# A minibinder against a Nocardia CdiA-CT RNase A domain

The target was a bacterial CdiA-CT RNase A domain-containing protein from Nocardia, possibly a single domain of it.

Target sequence: MQRDIERAAQIVRAASEFEWAWTVADLADFSDRVGWQQSRPEDRSPSLTTDLAIERTDALLYINNRVNPDVPRPLEQITFNVTDAIVNDPGMKPEIDRVFDELTQRVFEVVEKRPDGSWVEPTRGLRWDLPGIVVTVTTSKTGVYLNFISPAYQKWNDENDANLEED

Starting binder sequence: MKKYVKFDGVKFEIVEETDDFVLLRVDPKKIKKLKKKYPESTILQDVYDQVIQLYPNKKKYSLPEIKIEKKDGGVYITIYIN

Here is the predicted structure of the unmutated complex.
């Protein structure tokens, strides 16, 4: 399983220092800051390609208006792979756990504070609430991910998760 | 033939595919149960990774944007890829 922990940690430092507005306009500016490729085919939608030394360089963009339905196309979250992943390979969990441990140690060194949240079951995650951005490191059955999250979206999601049990 | 991907025993059914996107439907009660156990991004990243494996030619032109809508007794997830 390919991985690029050192570059991922450098990206976290850049994201922690970036002035996020959490609109799609951020994509061009952040890409320029970190050297990511922003692809613009004749289509209107942006896409991002990371520069991590792995094959999975597609960054997943969450552009939804669930927090503020009247605001068109706010950027809620950017998620990208720190590892390549093999779908439906349950034997990969020990390697995923090792990468998670290494990455979270490097992120801790970069942000220089304790996580504000953690979980271990059924999958692992650590969360840091920073000025202007929420950073999480998460695992799934397919790999290890970095997530850059709008504080407004995270607050909305936290408040909605607290209410889900009553539906 | 119906296609789907699974996350923790829950089916995300592919209800439409075009050159530009793949549309998934999941039962609202089942995804609510998943969200009690996992962050939403963990669920959706895993689902996305499975979807792109089904369409290997599309991932080279991907505009990976996820839109989520709850309507008509379902939760609909649009994955924009081309």
């Amino acid at each position: 399983m390919q991985r690029d922990i050192e570059r991922a940690a450098q990206i976290v430092r850049a994201a922690s220092e970036f002035e996020w507005a959490w609109t799609v306009a951020d994509l061009a500016d952040f890409s320029d800051r970190v050297g990511w490729q922003q692809s613009r085919p004749e289509d209107r939608s942006p896409s991002l390609t990371t520069d991590l030394a792995i094959e999975r360089t597609d960054a997943l963009l969450y552009i939804n208006n669930r927090v503020n339905p009247d605001v068109p196309r706010p950027l809620e979250q950017i998620t990208f792979n720190v590892t390549d992943a093999i779908v439906n390979d349950p034997g990969m969990k020990p390697e995923i756990d090792r990468v998670f441990d290494e990455l979270t140690q490097r992120v801790f060194e970069v942000v220089e504070k304790r996580p504000d949240g953690s979980w271990v079951e059924p999958t692992r995650g650590l969360r840091w609430d920073l000025p202007g951005i929420v950073v999480t490191v998460t695992t799934s059955k397919t790999g290890v991910y970095l997530n850059f999250i709008s504080p407004a979206y995270q607050k909305w999601n936290d408040e909605n998760d607290a209410n889900l049990e009553e539906d | 033939m119906k296609k789907y991907v699974k996350f923790d025993g829950v089916k995300f059914e592919i209800v439409e595919e075009t050159d530009d996107f793949v549309l998934l439907r999941v039962d609202p009660k089942k995804i609510k149960k998943l969200k009690k156990k996992y962050p939403e991004s963990t669920i959706l990243q895993d689902v996305y990774d499975q979807v792109i494996q089904l369409y290997p030619n599309k991932k080279k032109y991907s505009l990976p944007e996820i839109k989520i809508e709850k309507k008509d007794g379902g939760v609909y997830i649009t994955i924009y890829i081309n």

All structures and binding effects here were computed rather than measured, so read them as predictions.

## The binder's second helix

The first candidate carried p.Asp49Ile in the binder's second helix, where Asp49 formed a salt bridge with target Arg56 and hydrogen bonds with target Thr142 and Tyr145. Predicted affinity fell sharply, leaving the starting binder as the best design so far. The mutant could not be placed reliably on the target, plausibly because isoleucine can make none of those polar interactions.

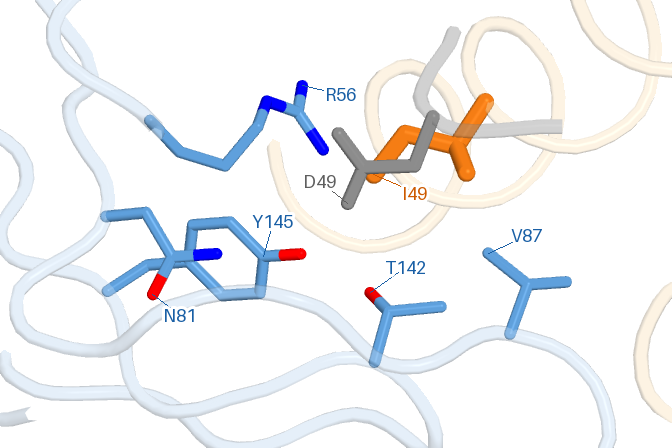
The p.Asp49Ile site, with the old side chain in gray, the new one in orange, and target residues including Arg56, Thr142 and Tyr145 in blue. Here and below, any dashes link polar atoms that lie close in one sampled model; the description keeps to bonds found in a majority of the models.

Next door, p.Tyr48His replaced a tyrosine that hydrogen-bonded to target Asp58 and rested against target Leu60. Predicted binding was reduced, and the mutation was dropped. No dependable complex emerged, but a polar imidazole may be a poor partner for the hydrophobic leucine.

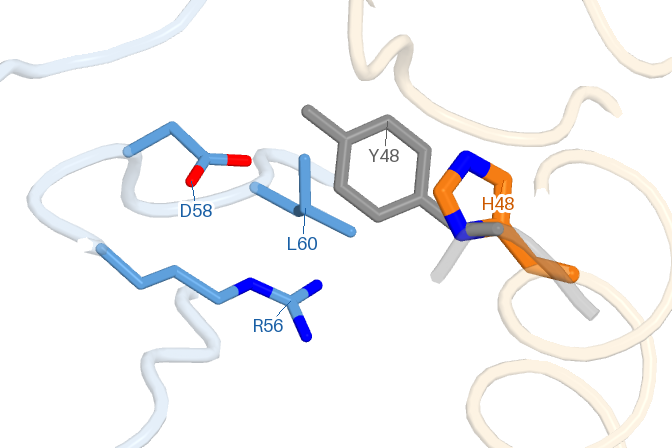
Binder p.Tyr48His beside target Arg56, Asp58 and Leu60.

The candidate p.Lys36Arg/p.Glu40Asp/p.Gln53Phe spanned both helices. Binder Lys36 had no consistent partner, Glu40 paired with target Arg66 and hydrogen-bonded to target Tyr153, and Gln53 leaned on target Val87. The set was predicted to weaken binding greatly and was discarded. Its placement was uncertain; the shorter aspartate may have fallen short of its partners, but no single mutation could be blamed.

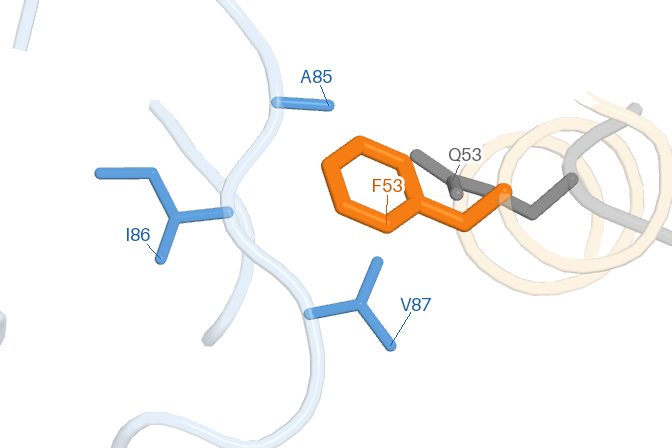
The p.Gln53Phe site with target Ala85, Ile86 and Val87.

In p.Gln45Met/p.Asp46Lys/p.Lys67Leu, the original glutamine lay against target Thr79 and Tyr145, the aspartate grazed target Ser140, Lys141 and Thr142, and the lysine, on the fourth strand, brushed target Asn64. Predicted affinity fell steeply, so none was kept. The model gave no trustworthy arrangement, though repulsion between binder Lys46 and target Lys141 was one possible cause.

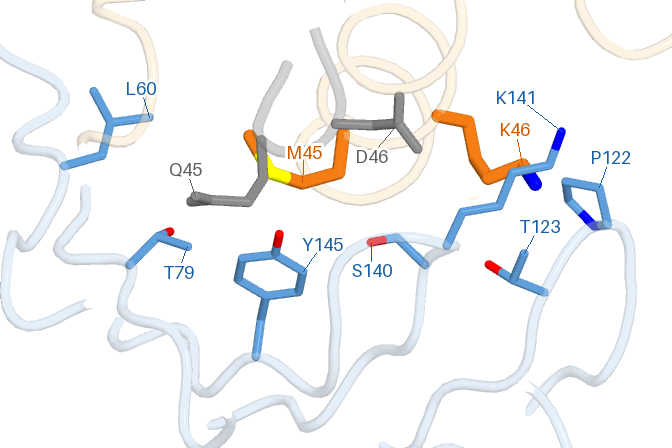
Binder p.Gln45Met/p.Asp46Lys among target Thr79, Ser140, Lys141 and Tyr145.

On its own, p.Asp46Gln altered that same aspartate at the edge of target Ser140, Lys141 and Thr142. Predicted binding was greatly reduced, and aspartate stayed. The new contacts could not be established, but the result suggested that negative charge near the target lysine mattered even without close contact.

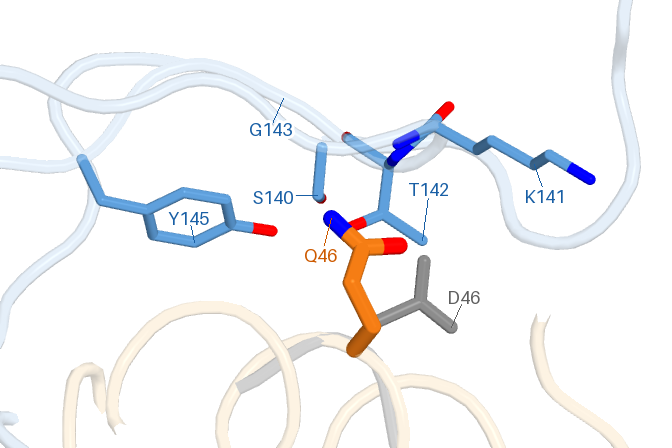
Binder p.Asp46Gln overlaid on the earlier design's pose, near target Ser140, Lys141 and Thr142.

## The loop before the fourth strand and its surroundings

The loop mutation p.Leu63Asp replaced a leucine that sat against target Ser47. It was predicted to weaken binding and was set aside. No well-defined complex formed in the model, perhaps because stripping water from a carboxylate is costly without a compensating partner.

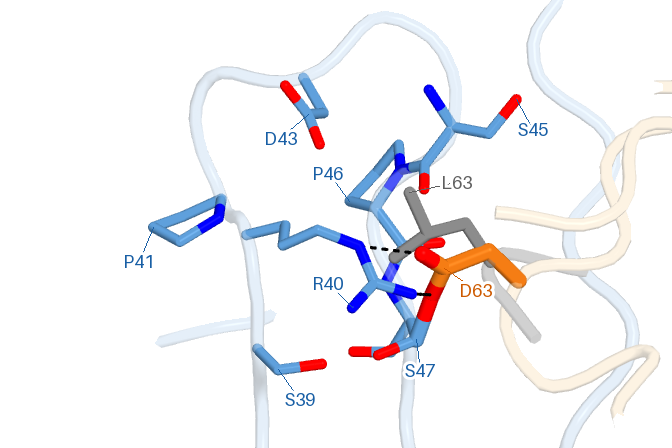
The p.Leu63Asp site with target Arg40, Asp43 and Ser47.

With p.Leu63Ser, the same leucine against target Ser47 became serine. Predicted affinity rose, making this the best design so far. Binder Ser63 kept that contact and hydrogen-bonded to the backbone of target Leu48 and Ala59, where a small, neutral hydroxyl probably fitted better than leucine or aspartate. Elsewhere, binder Lys35 gained a hydrogen bond to target Asn157 and a salt bridge with target Asp161.

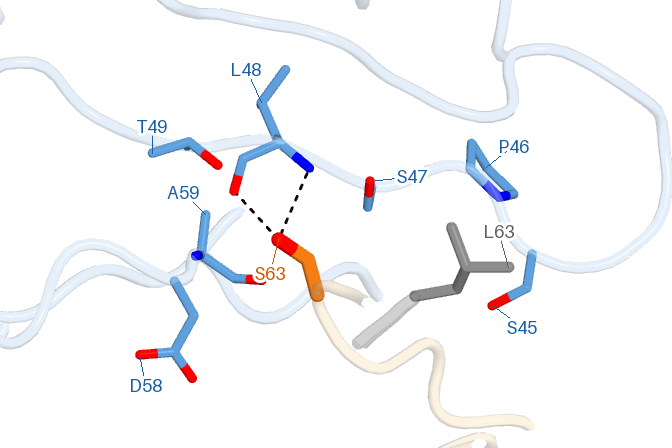
Binder p.Leu63Ser beside target Ser47, Leu48 and Ala59.

Next came p.Gln45Arg/p.Lys67Ser/p.Lys70Tyr. Binder Gln45 lay on target Tyr145, Lys67 skimmed target Ile63 and Asn64, and Lys70 had no regular partner. Predicted binding was improved, and all three were carried forward. Binder Arg45 stayed on the tyrosine but approached the like-charged target Arg56, while Ser67 and Tyr70 only grazed target Arg66 and Asn160, respectively. Binder Ser63 also lost its hydrogen bonds, so the contacts did not explain the gain.

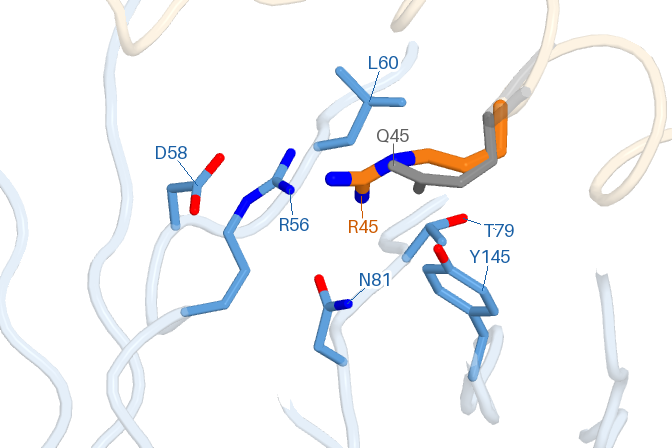
The p.Gln45Arg site with target Arg56, Asp58, Leu60 and Tyr145.

## The interhelical loop and the helix–strand face

The candidate p.Tyr38Ile/p.Pro39Phe/p.Ser67Trp changed the loop between the helices, where binder Tyr38 covered target Pro122 and Thr123 and binder Pro39 met target Trp119 and Thr138. On the strand, Ser67 lightly touched target Arg66. Predicted affinity fell far below that of the best design so far, and the set was dropped. Its binding mode was unresolved; lost proline rigidity or crowding by the new rings could have contributed.

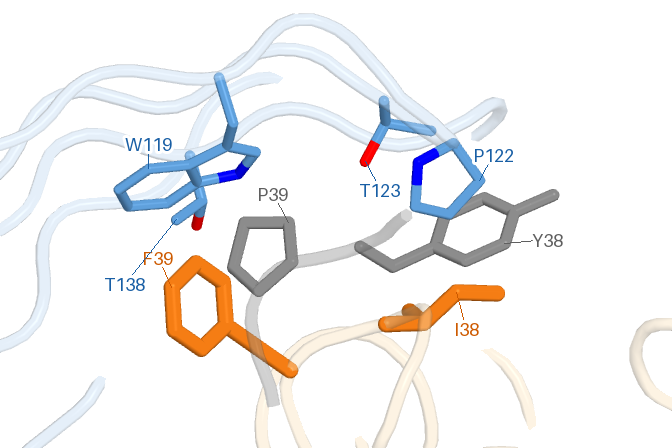
Binder p.Tyr38Ile/p.Pro39Phe with target Trp119, Pro122, Thr123 and Thr138.

Before p.Glu40Leu/p.Lys59Arg/p.Ile66Thr, binder Glu40 hydrogen-bonded to target Tyr153 and Asn157, Lys59 made no lasting contact, and Ile66 rested on target Tyr62. A large reduction in predicted binding ruled this candidate out. It had no reliable placement, but leucine cannot replace glutamate's hydrogen bonds and threonine offers a ring less hydrophobic surface, so either loss might have mattered.

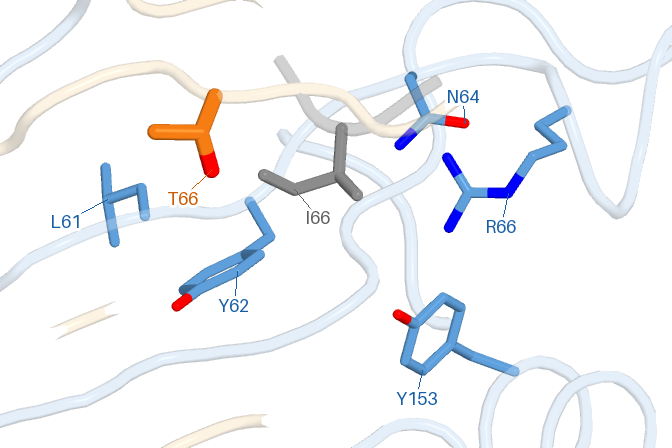
Binder p.Ile66Thr overlaid on the earlier design's pose, near target Leu61, Tyr62 and Tyr153.

In the second helix, p.Tyr48Val replaced a tyrosine whose only partner by then was target Leu60. The mutation was predicted to strengthen binding and was retained. Binder Val48 made no persistent contact, but Ser63 regained its contact with target Ser47 and its hydrogen bond to target Leu48. A compact side chain without histidine's polarity may have let the loop settle.

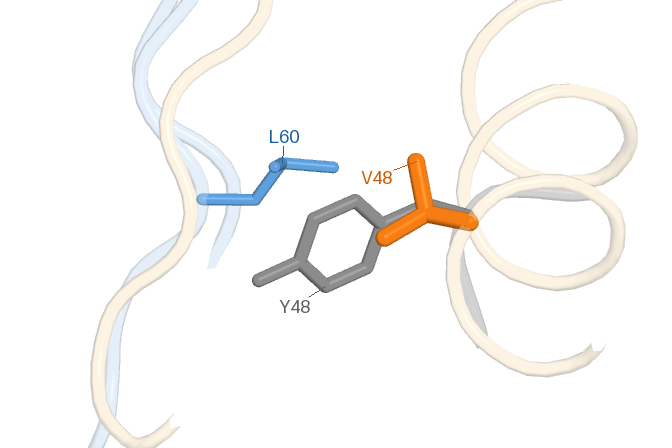
The p.Tyr48Val site with target Leu60.

The set p.Ser63Ile/p.Tyr80Gln/p.Asn82Asp replaced that serine at target Ser47 and Leu48, a fifth-strand tyrosine hydrogen-bonded to target Asn65, and the terminal asparagine, which brushed target Arg40 and Ser45. Predicted affinity fell heavily, and the set was rejected. No convincing complex was obtained. Losing the serine hydroxyl was a plausible cause, though inseparable from the other mutations.

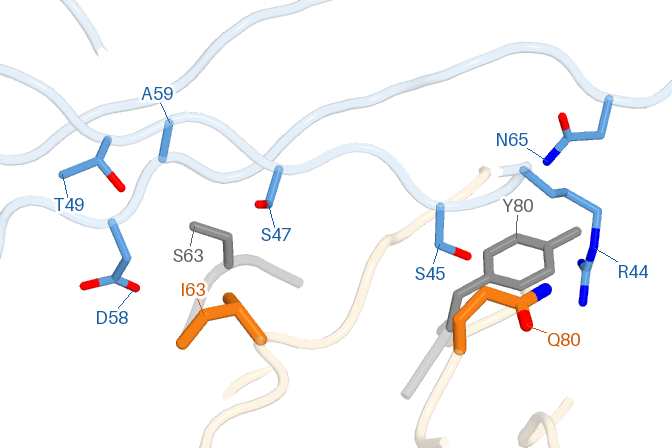
Binder p.Ser63Ile/p.Tyr80Gln overlaid on the earlier design's pose, with target Arg44, Ser47, Ala59 and Asn65.

For p.Tyr38Trp/p.Ser41Ala/p.Ser62Arg, the old contacts were binder Tyr38 on target Pro122 and Thr123, a hydrogen bond from Ser41 to target Asn147, and a glancing touch of Ser62 on target Asp58. Predicted binding was strongly reduced, so none was adopted. The binder shifted: Trp38 held only the proline, Arg62 had no stable partner, and Thr42 lost its hydrogen bond to target Thr139. Both the larger ring and the missing hydroxyl at Ala41 could have unseated the helix.

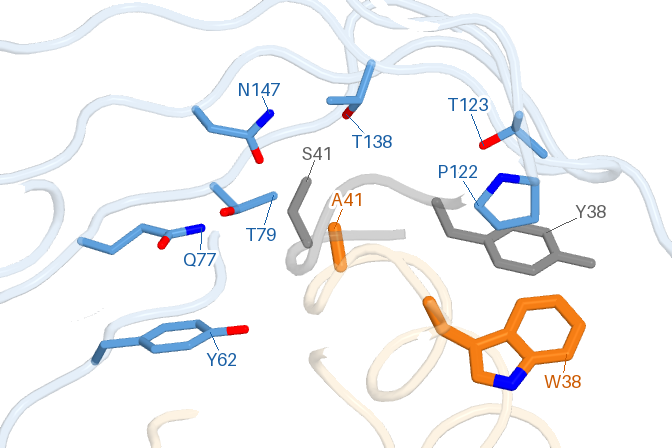
Binder p.Tyr38Trp/p.Ser41Ala among target Tyr62, Pro122, Thr123 and Asn147.

Another candidate combined p.Pro28Asp/p.Glu65Arg/p.Glu69Gln. Binder Pro28, in the first helix, grazed target Leu164. On the fourth strand, Glu65 touched target Ile63, hydrogen-bonded to target Asn65 and paired with target Arg73, while Glu69 lay along target Arg66. The combination was predicted to weaken binding severely and was abandoned. The binder moved, bringing its Arg65 against target Arg40, while Asp28 and Gln69 contributed little contact. Trading a salt bridge for repulsion probably played a part.

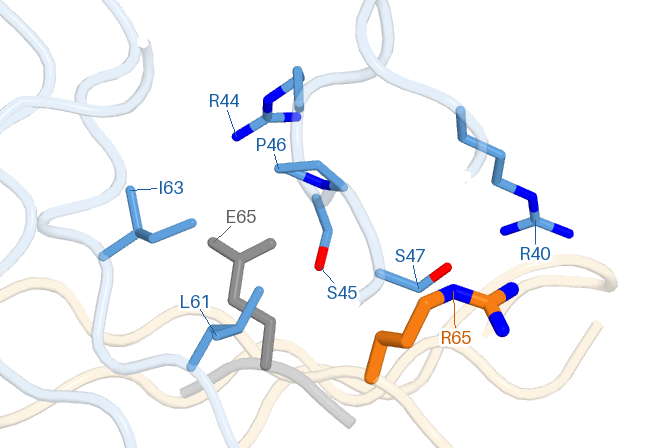
The p.Glu65Arg site with target Arg40, Ser47 and Ile63.

In p.Leu23Val/p.Leu44Ile/p.Tyr61Asn, binder Leu23 on the third strand had no regular target partner, helical Leu44 met target Tyr62, and loop residue Tyr61 skimmed target Asp58. Predicted affinity rose, and all three joined the best design so far. Binder Ile44 still met the target tyrosine, Val23 and Asn61 made no sustained contact, and Glu40 settled against target Tyr153. Subtle repacking was possible, but the contacts gave no clear explanation.

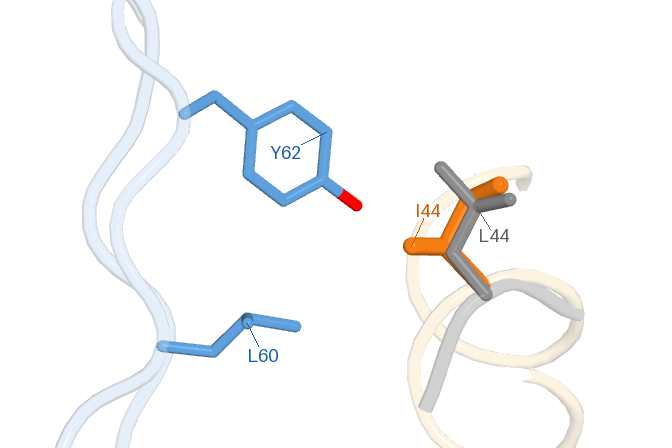
Binder p.Leu44Ile beside target Leu60 and Tyr62.

## The helix edge facing target Thr139 to Lys141

The mutation p.Asp46Glu lengthened the aspartate that just reached target Lys141. Predicted binding was essentially unchanged, so aspartate remained. Binder Glu46 had no consistent contact. Set against the earlier glutamine result, this suggested that charge mattered more here than length.

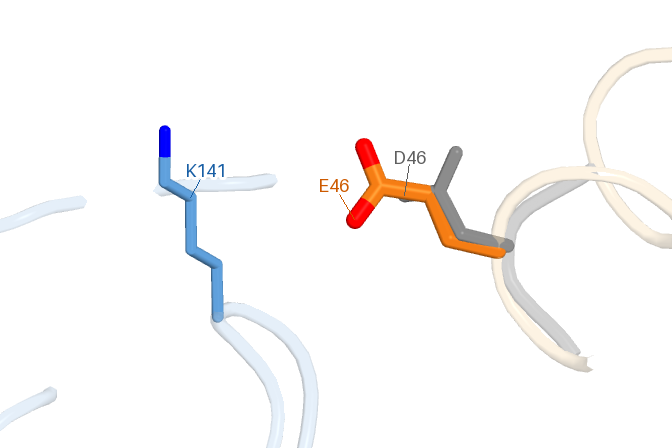
The p.Asp46Glu site with target Lys141.

One turn away, p.Thr42Val replaced a threonine that hydrogen-bonded to the backbone of target Thr139 and rested on target Ser140. Predicted affinity fell sharply, and threonine stayed. Binder Val42 only brushed this patch, and binder Pro28 and Lys32 lost contacts with target Leu164 and Asp161, respectively. Because valine has nearly threonine's shape, the missing hydroxyl was the likely cause.

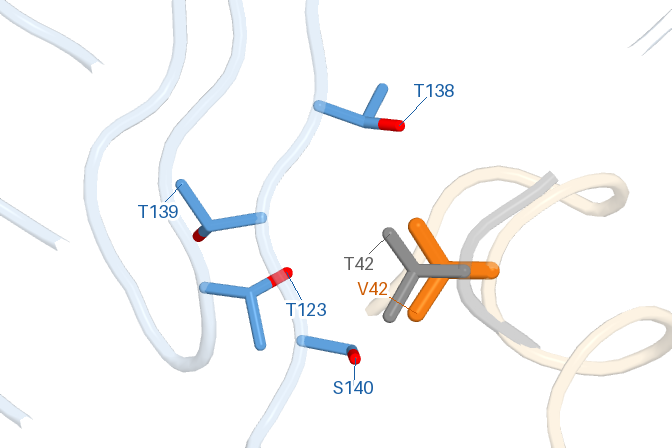
Binder p.Thr42Val beside target Thr123, Thr138, Thr139 and Ser140.

The candidate p.Thr42Val/p.Val48Tyr/p.Ile52Lys changed the same threonine at target Thr139 and Ser140, a valine now resting on target Leu60, and an isoleucine with no regular partner. Predicted binding was greatly reduced, and the set was not kept. Binder Tyr48 hydrogen-bonded to target Asp58, Lys52 formed a salt bridge with it, and Val42 met target Thr138. These additions apparently could not offset losing the threonine hydroxyl and the previously favored Val48.

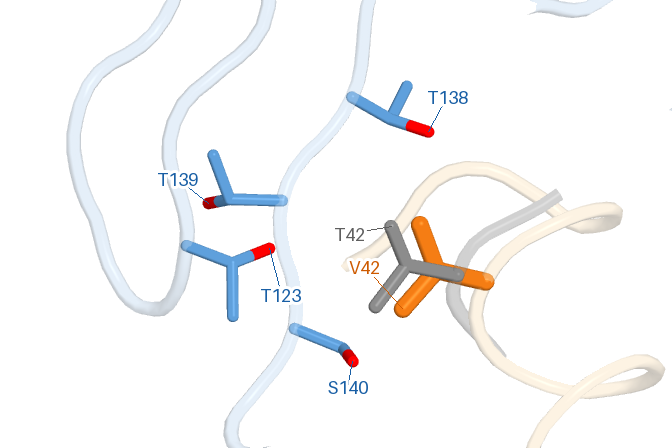
The p.Thr42Val site in this combination, with target Thr123, Thr138, Thr139 and Ser140.

## The whole interface

The best design overall carried p.Leu23Val/p.Leu44Ile/p.Gln45Arg/p.Tyr48Val/p.Tyr61Asn/p.Leu63Ser/p.Lys67Ser/p.Lys70Tyr. Its predicted binding was greatly improved over the start, and its interface was modeled with confidence.

Final binder sequence: MKKYVKFDGVKFEIVEETDDFVVLRVDPKKIKKLKKKYPESTIIRDVVDQVIQLYPNKKKNSSPEISIEYKDGGVYITIYIN

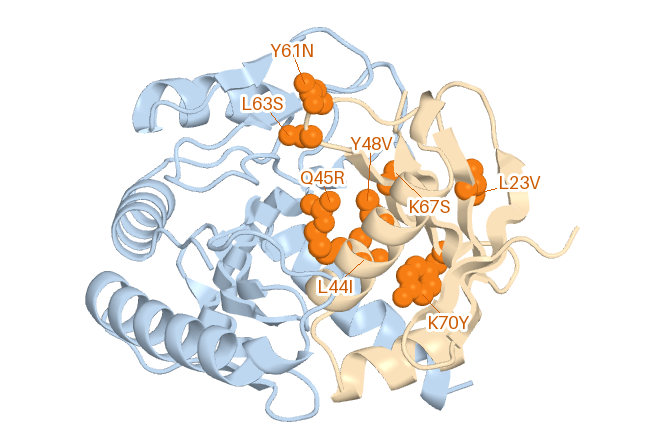
The final complex, with the target in pale blue, the binder in pale orange and side chains that differ from the start as orange spheres.

The predictions favored small hydroxyl side chains that reach the target's backbone: binder Thr42 at target Thr139, and binder Ser63 at target Leu48 and Ala59. They also favored an acid at binder position 46 and compact, nonpolar valine at 48. Aspartate was preferred to isoleucine at 49, although its initial contacts were absent from the final model.

Other preferences were less certain, resting on modeled contacts and combined mutations. Binder Tyr38 and Pro39 supplied rings against target Pro122 and Trp119, while binder Ile44, Ile66 and Ile68 gave target Tyr62 a hydrophobic cover, with the fourth strand bonding to the backbone of target Leu61 and Ile63. Polar support came from binder Glu40 at target Tyr153 and Asn157, Ser41 at target Asn147, Glu65 at target Arg73, and first-helix lysines at target Asp161 and Glu165.

The predictions argued against removing the hydroxyl at binder position 42, neutralizing 46, or placing histidine at 48 or aspartate at 63. More tentatively, they disfavored bulkier rings at 38 and 39 and a positive charge at 65.